The target is an iron-containing redox enzyme family protein from an unclassified member of the Gemmatimonadota, and the sequence shown may be one domain of it. The binder is a small helical protein of 65 residues. Structures and outcomes alike are computed here, and nothing was measured in an assay.

Target sequence: MPLQLAPSRGRDRLGGSSQPLERALEGAIMSVQVTPHPAWVAELDATLEPHREAILDTPVIVHASENALINGKIQDFLVAFYPIIRDFPQWLQMLLDRSPEDGKVFFRDNIRVERRHDAMWRAMGDGFNVPRARFQTPEPMIDEVKEFHAYLTEMCRTAPFGEAVSATNYAVEGVAQKISEKALRGLAKNVKIGPRGRWWLEEHAKYDDEHPIHALEIIKGCVQRGEAPKAVTQAAQKSLSYMREAMVATYE

Starting design: DVLEALERFAKANGLDLSLVKFLYKYYKLFGPDEFKEFLKYYVKDPEIRERILRLFRRAFEEEQR

Predicted complex (target, then binder):
């Protein structure tokens, strides 16, 4: 039994009042058993670190960290990048649908959490005075967002499973904590955006290594079953490169 | 305290505490009228929705003291 999920506080989307609540409780007590890391894990993280740093150095994050966001640009960023936030649960659903049985609890939990993050992102829009209609009536994706969105969609639909988990859960979710921590250095004191404007960031800035730890154990299992560590690494690396390009282009 | 009230409510009604905390944060940020509409997406049973609204109203009033 190579994987044991860590205890998690259940996060839930309720479809029917009795069933969804009961399912949420079922997901609340799981633990992750961390296995020894093969050497390629250190190489993976060493490869990803410059890409994580490049994301943290994008203008939107730098301006946020200095409490110097340009109002029209941040409003456009929040709307233009929203398809990535909105559709993340759908990519996780694709992974759930083809997950080995022992990974299904992780993806069910992750989907529940990510669906709550949609509401938090839109609350951030309220804090920055983005008209709600801009989230409800989607604007066409700009090319850089379209490319990132298409990459994640294709990875989750058809790529070897470990590569797909690497590109989504390990890459994108794995950098969100650092992004939020840096942005809050400036935005925590911004009274104009209020608690609504900080909610998404505060939620992601919490040190919570549960999901990246779970993702990494799943990826390690895929490598044990024959996936190449270099392919897993390249999938995450490419994901972070697309993410960076989208973040730069949306804050114009 | 309010956190203890949320914990007792979650246990008594078979709810995930992290969901109850998320919903209470939304209630505080957007107010009861907007929260009522939002809550329909998370809780289908109107009786449970009413219990949540009563809890959150009391919890919010307690925090304002």
């Amino acid at each position: 039994m190579p994987l044991q999920l860590a205890p998690s506080r259940g996060r839930d989307r309720l479809g029917g009042s009795s069933q969804p609540l009961e399912r949420a409780l079922e997901g609340a007590i799981m633990s992750v058993q961390v296995t020894p890391h093969p050497a390629w894990v250190a190489e993976l993280d060493a490869t990803l670190e410059p890409h994580r740093e490049a994301i943290l150095d994008t203008p939107v994050i730098v301006h946020a960290s200095e409490n110097a966001l340009i109002n029209g640009k941040i409003q456009d960023f929040l709307v233009a990048f929203y398809p990535i936030i909105r559709d993340f649960p759908q990519w996780l659903q694709m992974l759930l649908d083809r997950s080995p049985e022992d990974g299904k609890v992780f993806f069910r939990d992750n989907i529940r959490v990510e669906r709550r993050h949609d509401a938090m992102w839109r609350a951030m829009g309220d804090g920055f005075n983005v008209p709600r209609a801009r989230f409800q009536t989607p604007e066409p994706m700009i090319d850089e967002v379209k490319e990132f969105h298409a990459y994640l969609t294709e990875m989750c639909r058809t790529a070897p499973f470990g590569e797909a988990v690497s590109a989504t859960n390990y890459a994108v979710e794995g950098v969100a904590q650092k992004i939020s921590e840096k942005a809050l250095r400036g935005l925590a004191k911004n009274v104009k955006i209020g608690p609504r404007g900080r909610w998404w960031l505060e939620e992601h800035a919490k040190y919570d290594d549960e999901h990246p730890i779970h993702a990494l154990e799943i990826i390690k299992g895929c490598v044990q079953r024959g996936e190449a560590p270099k392919a897993v690494t390249q999938a995450a690396q490419k994901s972070l490169s697309y993410m960076r390009e989208a973040m730069v282009a949306t804050y114009e | 305290d309010v956190l203890e009230a949320l914990e007792r409510f979650a246990k008594a009604n078979g709810l995930d505490l992290s969901l109850v905390k998320f919903l209470y944060k939304y209630y505080k940020l957007f107010g009861p009228d907007e929260f009522k509409e939002f809550l329909k997406y998370y809780v289908k049973d109107p009786e449970i929705r009413e219990r949540i609204l009563r809890l959150f109203r009391r919890a919010f009033e307690e925090e304002q003291r």

The starting design was modeled against a helical surface of the target, rich in arginine: R112, R115, R116, R132 and R196. Between these charges lie less polar patches, formed by A119, M120 and A123 on one side and by P195 and W199 on the other. Most of the binder's contacts came from its second helix. There, L19 and F22 lay against the target's R116, and F22 also reached M120 and W199. K25 and Y26 covered W199. L29 sat against P195, R196 and W199, with its backbone hydrogen-bonded to R196, while F30 touched A123 and R196. Just before this helix, D16 formed a salt bridge with R116, and S18, within the helix, hydrogen-bonded to the same arginine. The third helix added a salt bridge from E34 to R132 and a contact from F38 to A119. Each variant below was made from the best design so far.

**Variant 1: Y to W at position 42**

The modeled complex suggests that Y to W at position 42, versus the starting design, tightens binding to the target, and by a large margin. Position 42 is on the binder's third helix. The tyrosine only grazed the target's R115 and R116, whereas the tryptophan lay firmly against both, in a somewhat shifted pose. A likely reason is size: the larger aromatic surface can cover more of the two arginine side chains. The mutation was kept.

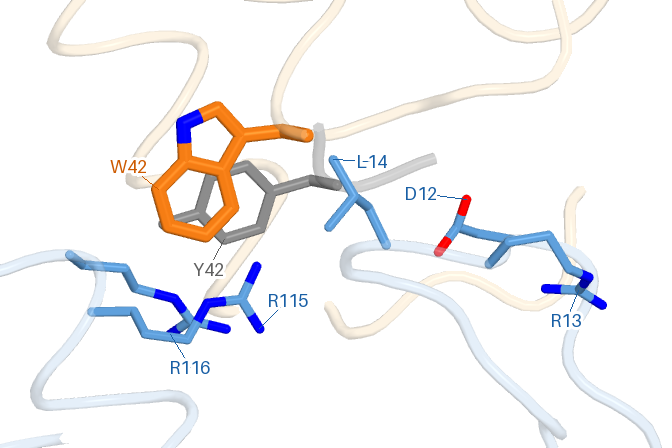
Y to W at position 42 of the binder, with the old side chain in gray, the new one in orange and target residues including R115 and R116 in blue. The close-ups each come from a single predicted structure, whose polar contacts are dashed; the description keeps to bonds found in a majority of the models.

**Variant 2: L to E at position 29**

Predicted affinity for L to E at position 29: a steep decline from the best design so far. This residue is in the second helix, where the leucine nestled against the target's P195, R196 and W199 and its backbone hydrogen-bonded to R196. The glutamate variant gave no trustworthy placement, so its own contacts cannot be read. A charged side chain probably fits poorly beside proline and tryptophan, even with an arginine close by. The leucine stayed.

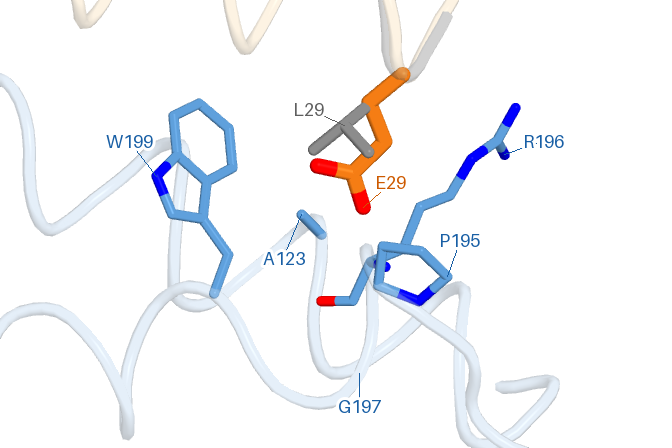
L to E at position 29, laid onto the earlier design's pose, near the target's P195, R196 and W199.

**Variant 3: L to Q at position 19, K to Y at position 25, E to D at position 34**

If I had to sum up the prediction for L to Q at position 19, K to Y at position 25 and E to D at position 34 in a word, it'd be worse, and far worse at that. Before the change, L19 covered the target's R116, K25 lay along W199, and E34 held R132 through a salt bridge. None of the three replacements could be placed reliably. Aspartate keeps the negative charge but is shorter, which may have weakened the reach to R132. Since the mutations came together, the loss cannot be assigned to any one of them. All three were dropped.

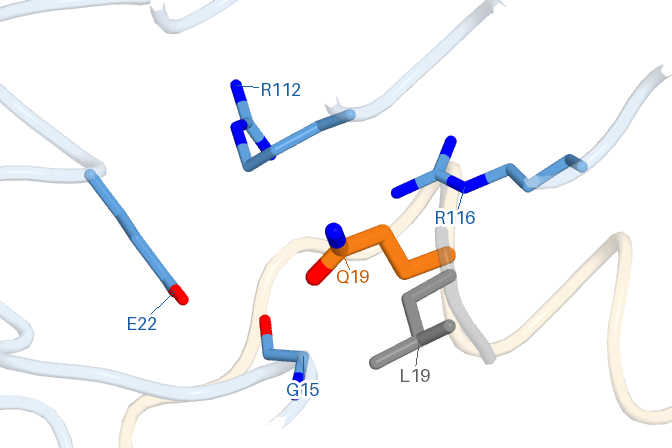
L to Q at position 19, laid onto the earlier design's pose, near the target's R112 and R116.

**Variant 4: L to Y at position 29, K to L at position 44, D to W at position 45**

Computed L to Y at position 29, K to L at position 44 and D to W at position 45 vs. the best design so far; outcome strongly negative for binding. The tyrosine kept R196 and W199 but lost P195, and its backbone hydrogen bond moved from R196 to R132. In the loop after the third helix, K44 had rested on the target's L14, while L44 made only slight contact with the target's L3. Position 45 had no steady target contact before or after. The whole pose moved: D16 lost its salt bridge with R116, and Y26 left W199 for A119. A bulkier side chain at position 29 may have contributed to the shift, but the variant does not separate the three mutations. The best design so far was unchanged.

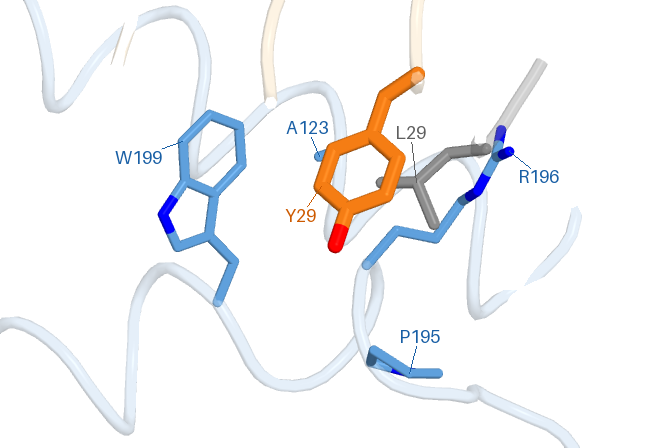
L to Y at position 29, with the target's A123, P195, R196 and W199.

**Variant 5: W to F at position 42**

The modeled complex suggests that W to F at position 42, versus the best design so far, loosens binding to the target considerably. The tryptophan had been lying against R115 and R116 of the target, and no dependable position was found for the phenylalanine. Phenylalanine is aromatic but smaller, and it lacks any polar group, so an aromatic ring alone does not seem to be enough here. The tryptophan was retained.

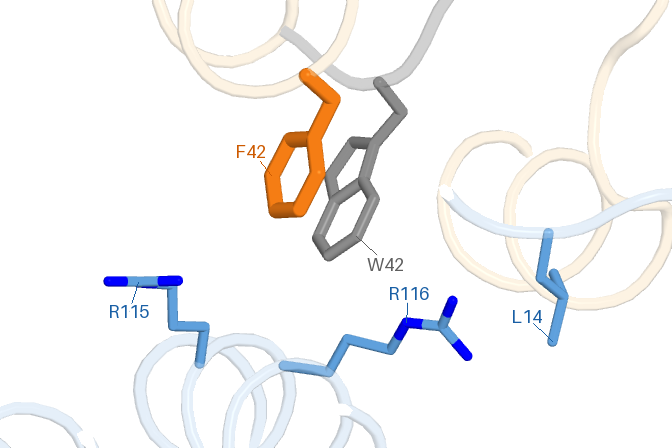
W to F at position 42, with the target's L14, R115 and R116.

**Variant 6: L to I at position 19**

Predicted affinity for L to I at position 19: a large decline from the best design so far. The leucine, near the start of the second helix, had covered the target's R116. The isoleucine is equally greasy and has the same number of atoms, yet the variant settled into no reliable pose. Its branch sits closer to the backbone, and that difference in shape may matter, though the contacts cannot confirm it. The leucine was kept.

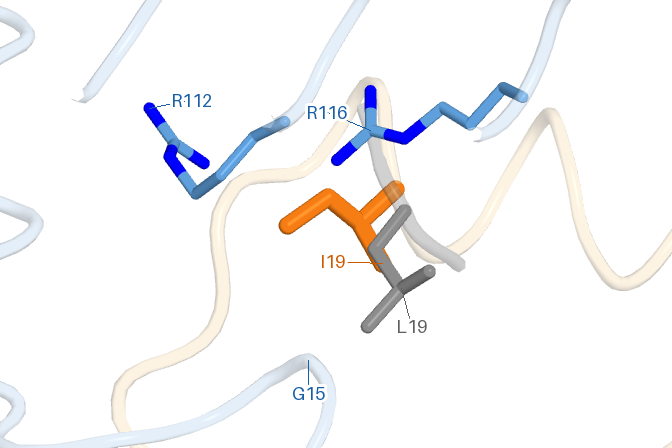
L to I at position 19, laid onto the earlier design's pose, near the target's R112 and R116.

**Variant 7: L to M at position 29**

If I had to sum up the prediction for L to M at position 29 in a word, it'd be worse, again by a wide margin. The leucine's place against P195, R196 and W199 was not convincingly taken over by the methionine, whose position remained uncertain. Methionine is also hydrophobic, so greasiness cannot be the whole requirement. Its longer, unbranched and more flexible chain may fill the site less well. The mutation was not carried forward.

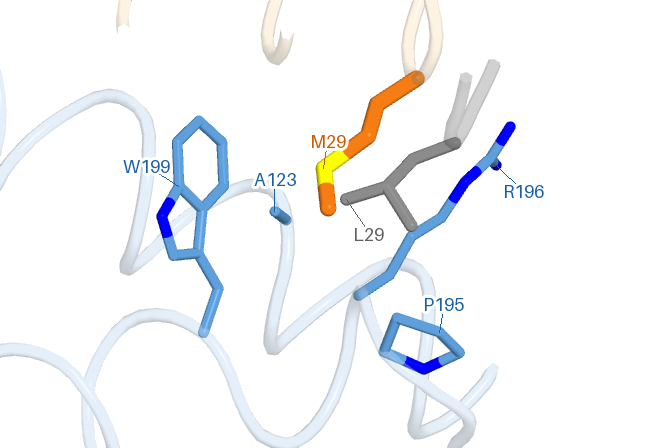
L to M at position 29, with the target's A123, P195, R196 and W199.

**Variant 8: A to I at position 12**

Computed A to I at position 12 vs. the best design so far; outcome strongly negative for binding. This position is on the first helix, and the alanine made no steady contact with the target. The isoleucine could not be placed with confidence either. The contacts therefore do not explain the result. A bulkier side chain might have disturbed the binder's own packing, but that is only a possibility. The alanine stayed.

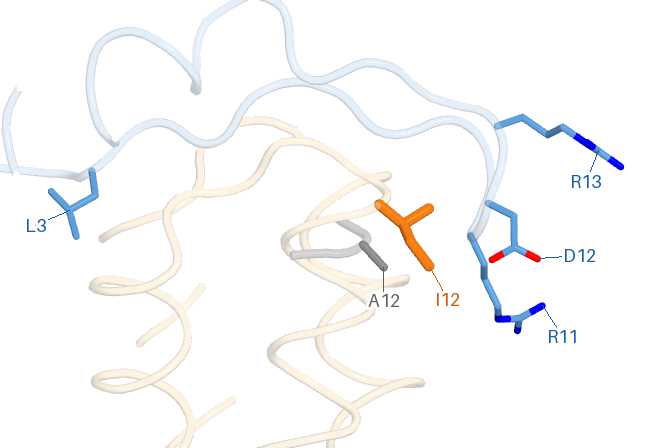
A to I at position 12, with the target's L3, R11, D12 and R13.

**Variant 9: D to A at position 45**

The modeled complex suggests that D to A at position 45, versus the best design so far, greatly loosens binding to the target. Neither the aspartate nor the alanine, both in the loop after the third helix, held a steady contact with the target, although the pose as a whole shifted. Nothing at the interface accounts for so large a loss. The aspartate was kept.

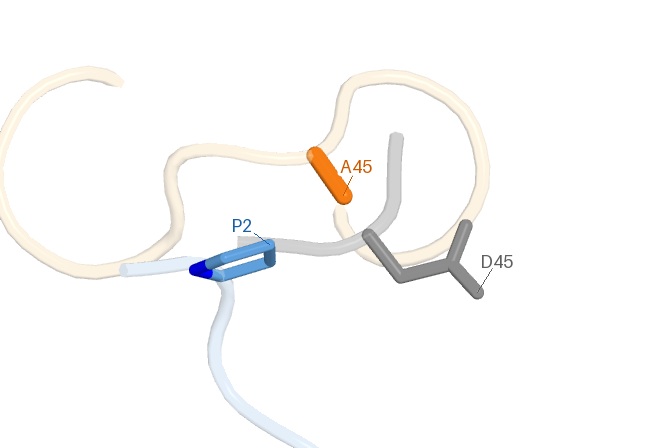
D to A at position 45, with the old binder laid onto the new pose and the target's P2 drawn.

**Variant 10: F to M at position 30**

Predicted affinity for F to M at position 30: a sharp decline from the best design so far. The phenylalanine, late in the second helix, had covered the target's A123 and R196. With methionine, no pose could be relied on. The side chain remains hydrophobic but loses its flat aromatic ring, which may be what suits a surface shared by a small alanine and an arginine. The phenylalanine remained.

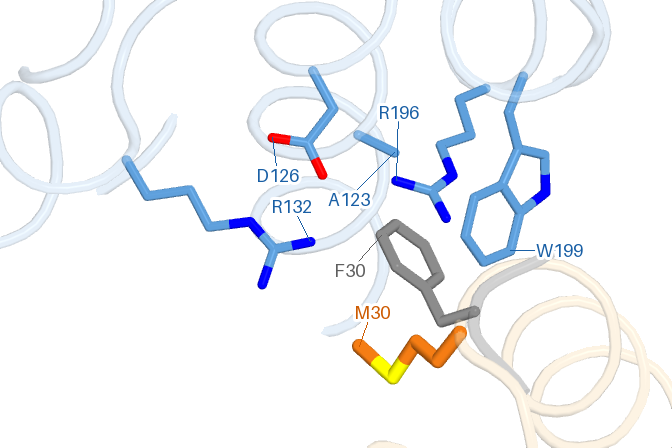
F to M at position 30, laid onto the earlier design's pose, near the target's A123, D126, R132, R196 and W199.

**Variant 11: F to W at position 22**

If I had to sum up the prediction for F to W at position 22 in a word, it'd be worse, and the drop was large. In the middle of the second helix, the phenylalanine touched the target's R116, A119, M120 and W199, and the tryptophan touched the same four. The pose shifted, however, and L29 lost its contact with R196. The larger ring system may have crowded a site already well filled. The phenylalanine was kept.

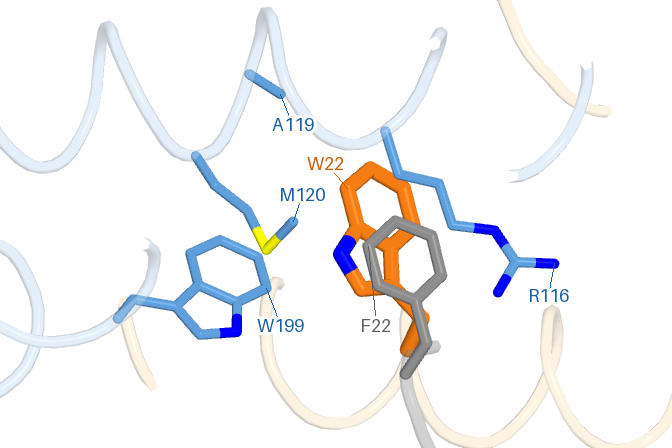
F to W at position 22, with the target's R116, A119, M120 and W199.

**Variant 12: E to Q at position 34**

Computed E to Q at position 34 vs. the best design so far; outcome strongly negative for binding. The glutamate, on the third helix, had formed a salt bridge with the target's R132. Glutamine is nearly the same size but carries no charge, and its variant gave no reliable pose. Losing the charge attraction to R132 is the simplest explanation. The glutamate stayed.

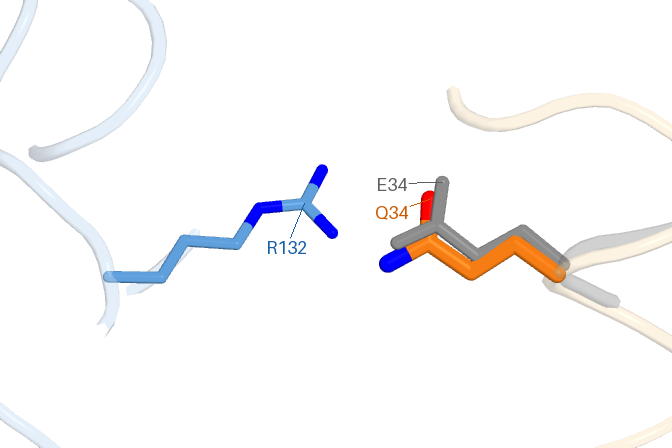
E to Q at position 34, laid onto the earlier design's pose, near the target's R132.

**Variant 13: L to F at position 17, L to D at position 19, Y to G at position 41**

The modeled complex suggests that L to F at position 17, L to D at position 19 and Y to G at position 41, versus the best design so far, together tighten binding to the target, by a clear margin. The most visible change was at position 19, where the leucine's contact with R116 gave way to salt bridges from the aspartate to R112 and R116. Position 17 made no steady target contact before or after, and position 41 made only slight ones. D16 also gained contact with R112, while S18 lost its hydrogen bond to R116 and L29 its contact with R196. An acid between two arginines is a plausible source of the gain, but the three mutations were not tested apart. All three were carried forward.

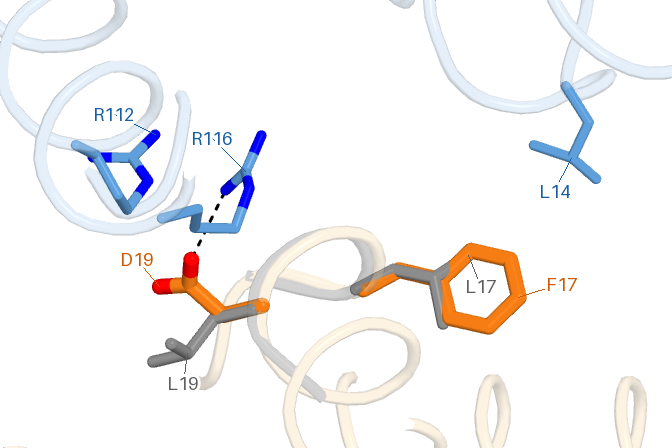
L to D at position 19 and L to F at position 17, with the old binder laid onto the new pose and the target's L14, R112 and R116 drawn.

**Variant 14: L to Y at position 29**

Predicted affinity for L to Y at position 29, now tried alone: a plain decline from the best design so far. The tyrosine touched P195, R196 and W199, one residue more than the leucine had in this background, but the backbone hydrogen bond to R196 was gone. Around it, Y26 left W199, F30 left R196, and D16 left R112. The larger side chain may have gained its own contacts at its neighbors' expense. The leucine was kept.

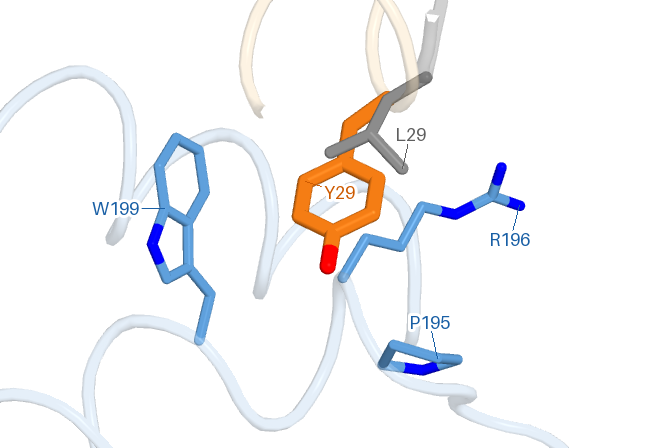
L to Y at position 29, with the target's P195, R196 and W199.

**Variant 15: K to Q at position 25**

If I had to sum up the prediction for K to Q at position 25 in a word, it'd be neutral. Both the lysine and the glutamine, on the second helix, lay against the target's W199, though the pose shifted a little. The contact seems to depend on the length of the side chain more than on its positive charge. With no gain to show, the mutation was not adopted.

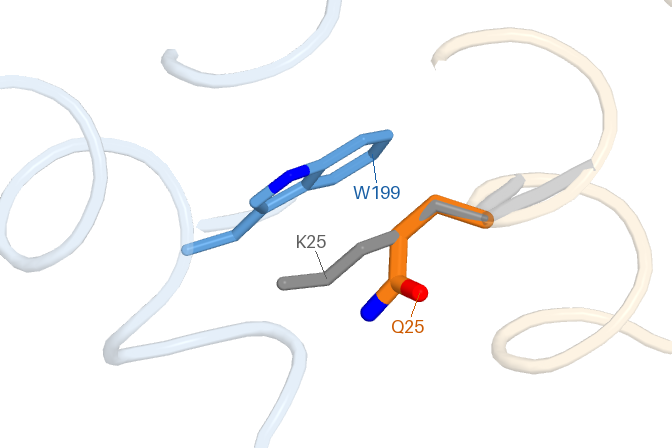
K to Q at position 25, with the old binder laid onto the new pose and the target's W199 drawn.

**Variant 16: F to M at position 22**

Computed F to M at position 22 vs. the best design so far; outcome strongly negative for binding. The phenylalanine's four neighbors on the target, R116, A119, M120 and W199, could not be confirmed for the methionine, which had no dependable placement. Methionine is hydrophobic but not aromatic, so the ring itself probably matters. The phenylalanine stayed.

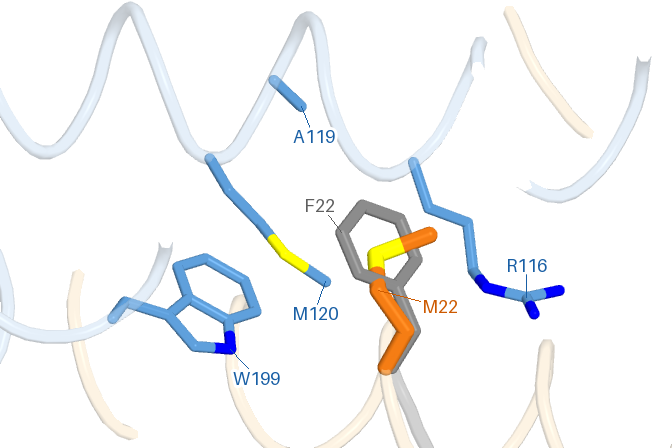
F to M at position 22, laid onto the earlier design's pose, near the target's R116, A119, M120 and W199.

**Variant 17: F to Y at position 30**

The modeled complex suggests that F to Y at position 30, versus the best design so far, tightens binding to the target, by a clear margin. The tyrosine kept the phenylalanine's contacts with A123 and R196 and added D126, both by touching it and by hydrogen bonding to it. L29 also regained its contact with R196 as the pose shifted. The likely reason is that tyrosine keeps the aromatic ring and adds a hydroxyl group that can engage the acid. The mutation was kept.

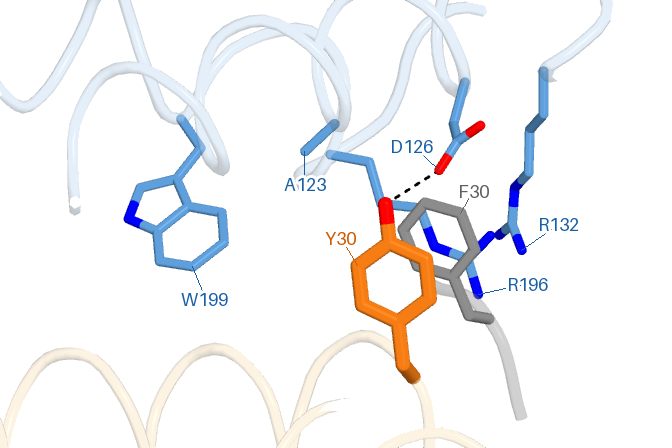
F to Y at position 30, with the target's A123, D126, R132, R196 and W199.

**Variant 18: Y to L at position 30, E to R at position 34, E to D at position 62**

Predicted affinity for Y to L at position 30, E to R at position 34 and E to D at position 62: a severe decline from the best design so far. Y30 had held A123, D126 and R196, and E34 had held R132, while E62, on the fourth helix, had no steady target contact. None of the new side chains could be placed reliably. Arginine at position 34 would set a positive charge facing the target's R132, and leucine at position 30 gives up both ring and hydroxyl. Either could have hurt, but the mutations came together. All three were rejected.

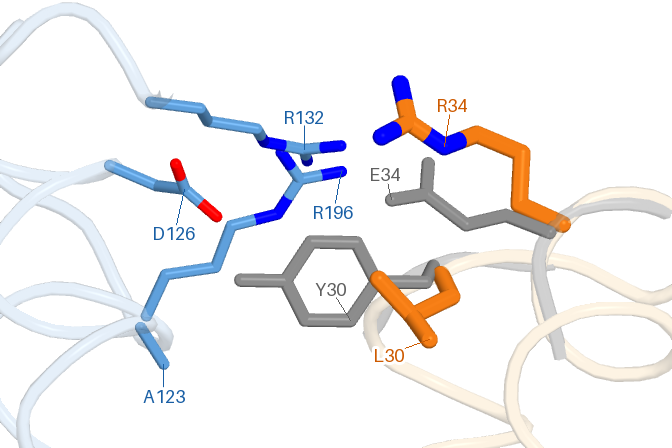
E to R at position 34 and Y to L at position 30, laid onto the earlier design's pose, near the target's A123, D126, R132 and R196.

**The final design and what this target wants**

The best design overall was the one reached with F to Y at position 30. It also carries W42, F17, D19 and G41, and it is predicted to bind far better than the starting design.

Final design: DVLEALERFAKANGLDFSDVKFLYKYYKLYGPDEFKEFLKGWVKDPEIRERILRLFRRAFEEEQR

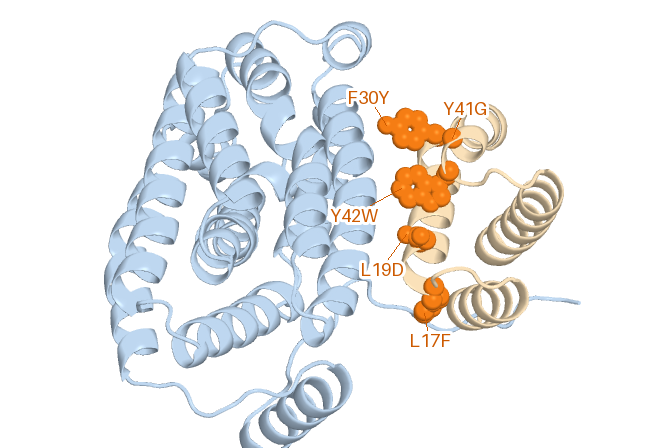
The whole final complex, with the target in pale blue, the binder in pale orange and the side chains that differ from the starting design as orange spheres.

The predictions favor a binder that answers the target's arginines with well-placed acids and covers its less polar patches with closely fitted side chains. At position 34, glutamate is favored: it pairs with R132, and removing its charge was predicted to be costly. Aspartate and arginine also appeared there only in losing combinations. At position 19, aspartate bridges R112 and R116 in the final model, beside D16, which pairs with the same two arginines. Its benefit is probable rather than proven, because it arrived with two other mutations. D16 also lies close to the target's D109, a like charge that may cost something, so more acid nearby is not automatically better.

Aromatic residues carry much of the rest. Position 22 favors phenylalanine, with both the larger tryptophan and the flexible methionine predicted to be much worse. Position 30 favors tyrosine, whose ring covers A123 and R196 while its hydrogen bond reaches D126. Position 42 favors tryptophan against R115 and R116, over both tyrosine and phenylalanine.

Position 29 wants leucine. Glutamate, methionine and tyrosine were each predicted to be worse there, so neither hydrophobicity nor extra contact area is enough by itself. Position 25 is more forgiving, since lysine and glutamine were predicted to do equally well against W199.

What to avoid, then, is charge beside P195 and W199, a positive or neutral side chain facing R132, and flexible replacements for the aromatic residues. Care is also due away from the interface: changes at positions 12 and 45 were predicted to be very costly although neither residue steadily touched the target, and the contacts do not say why.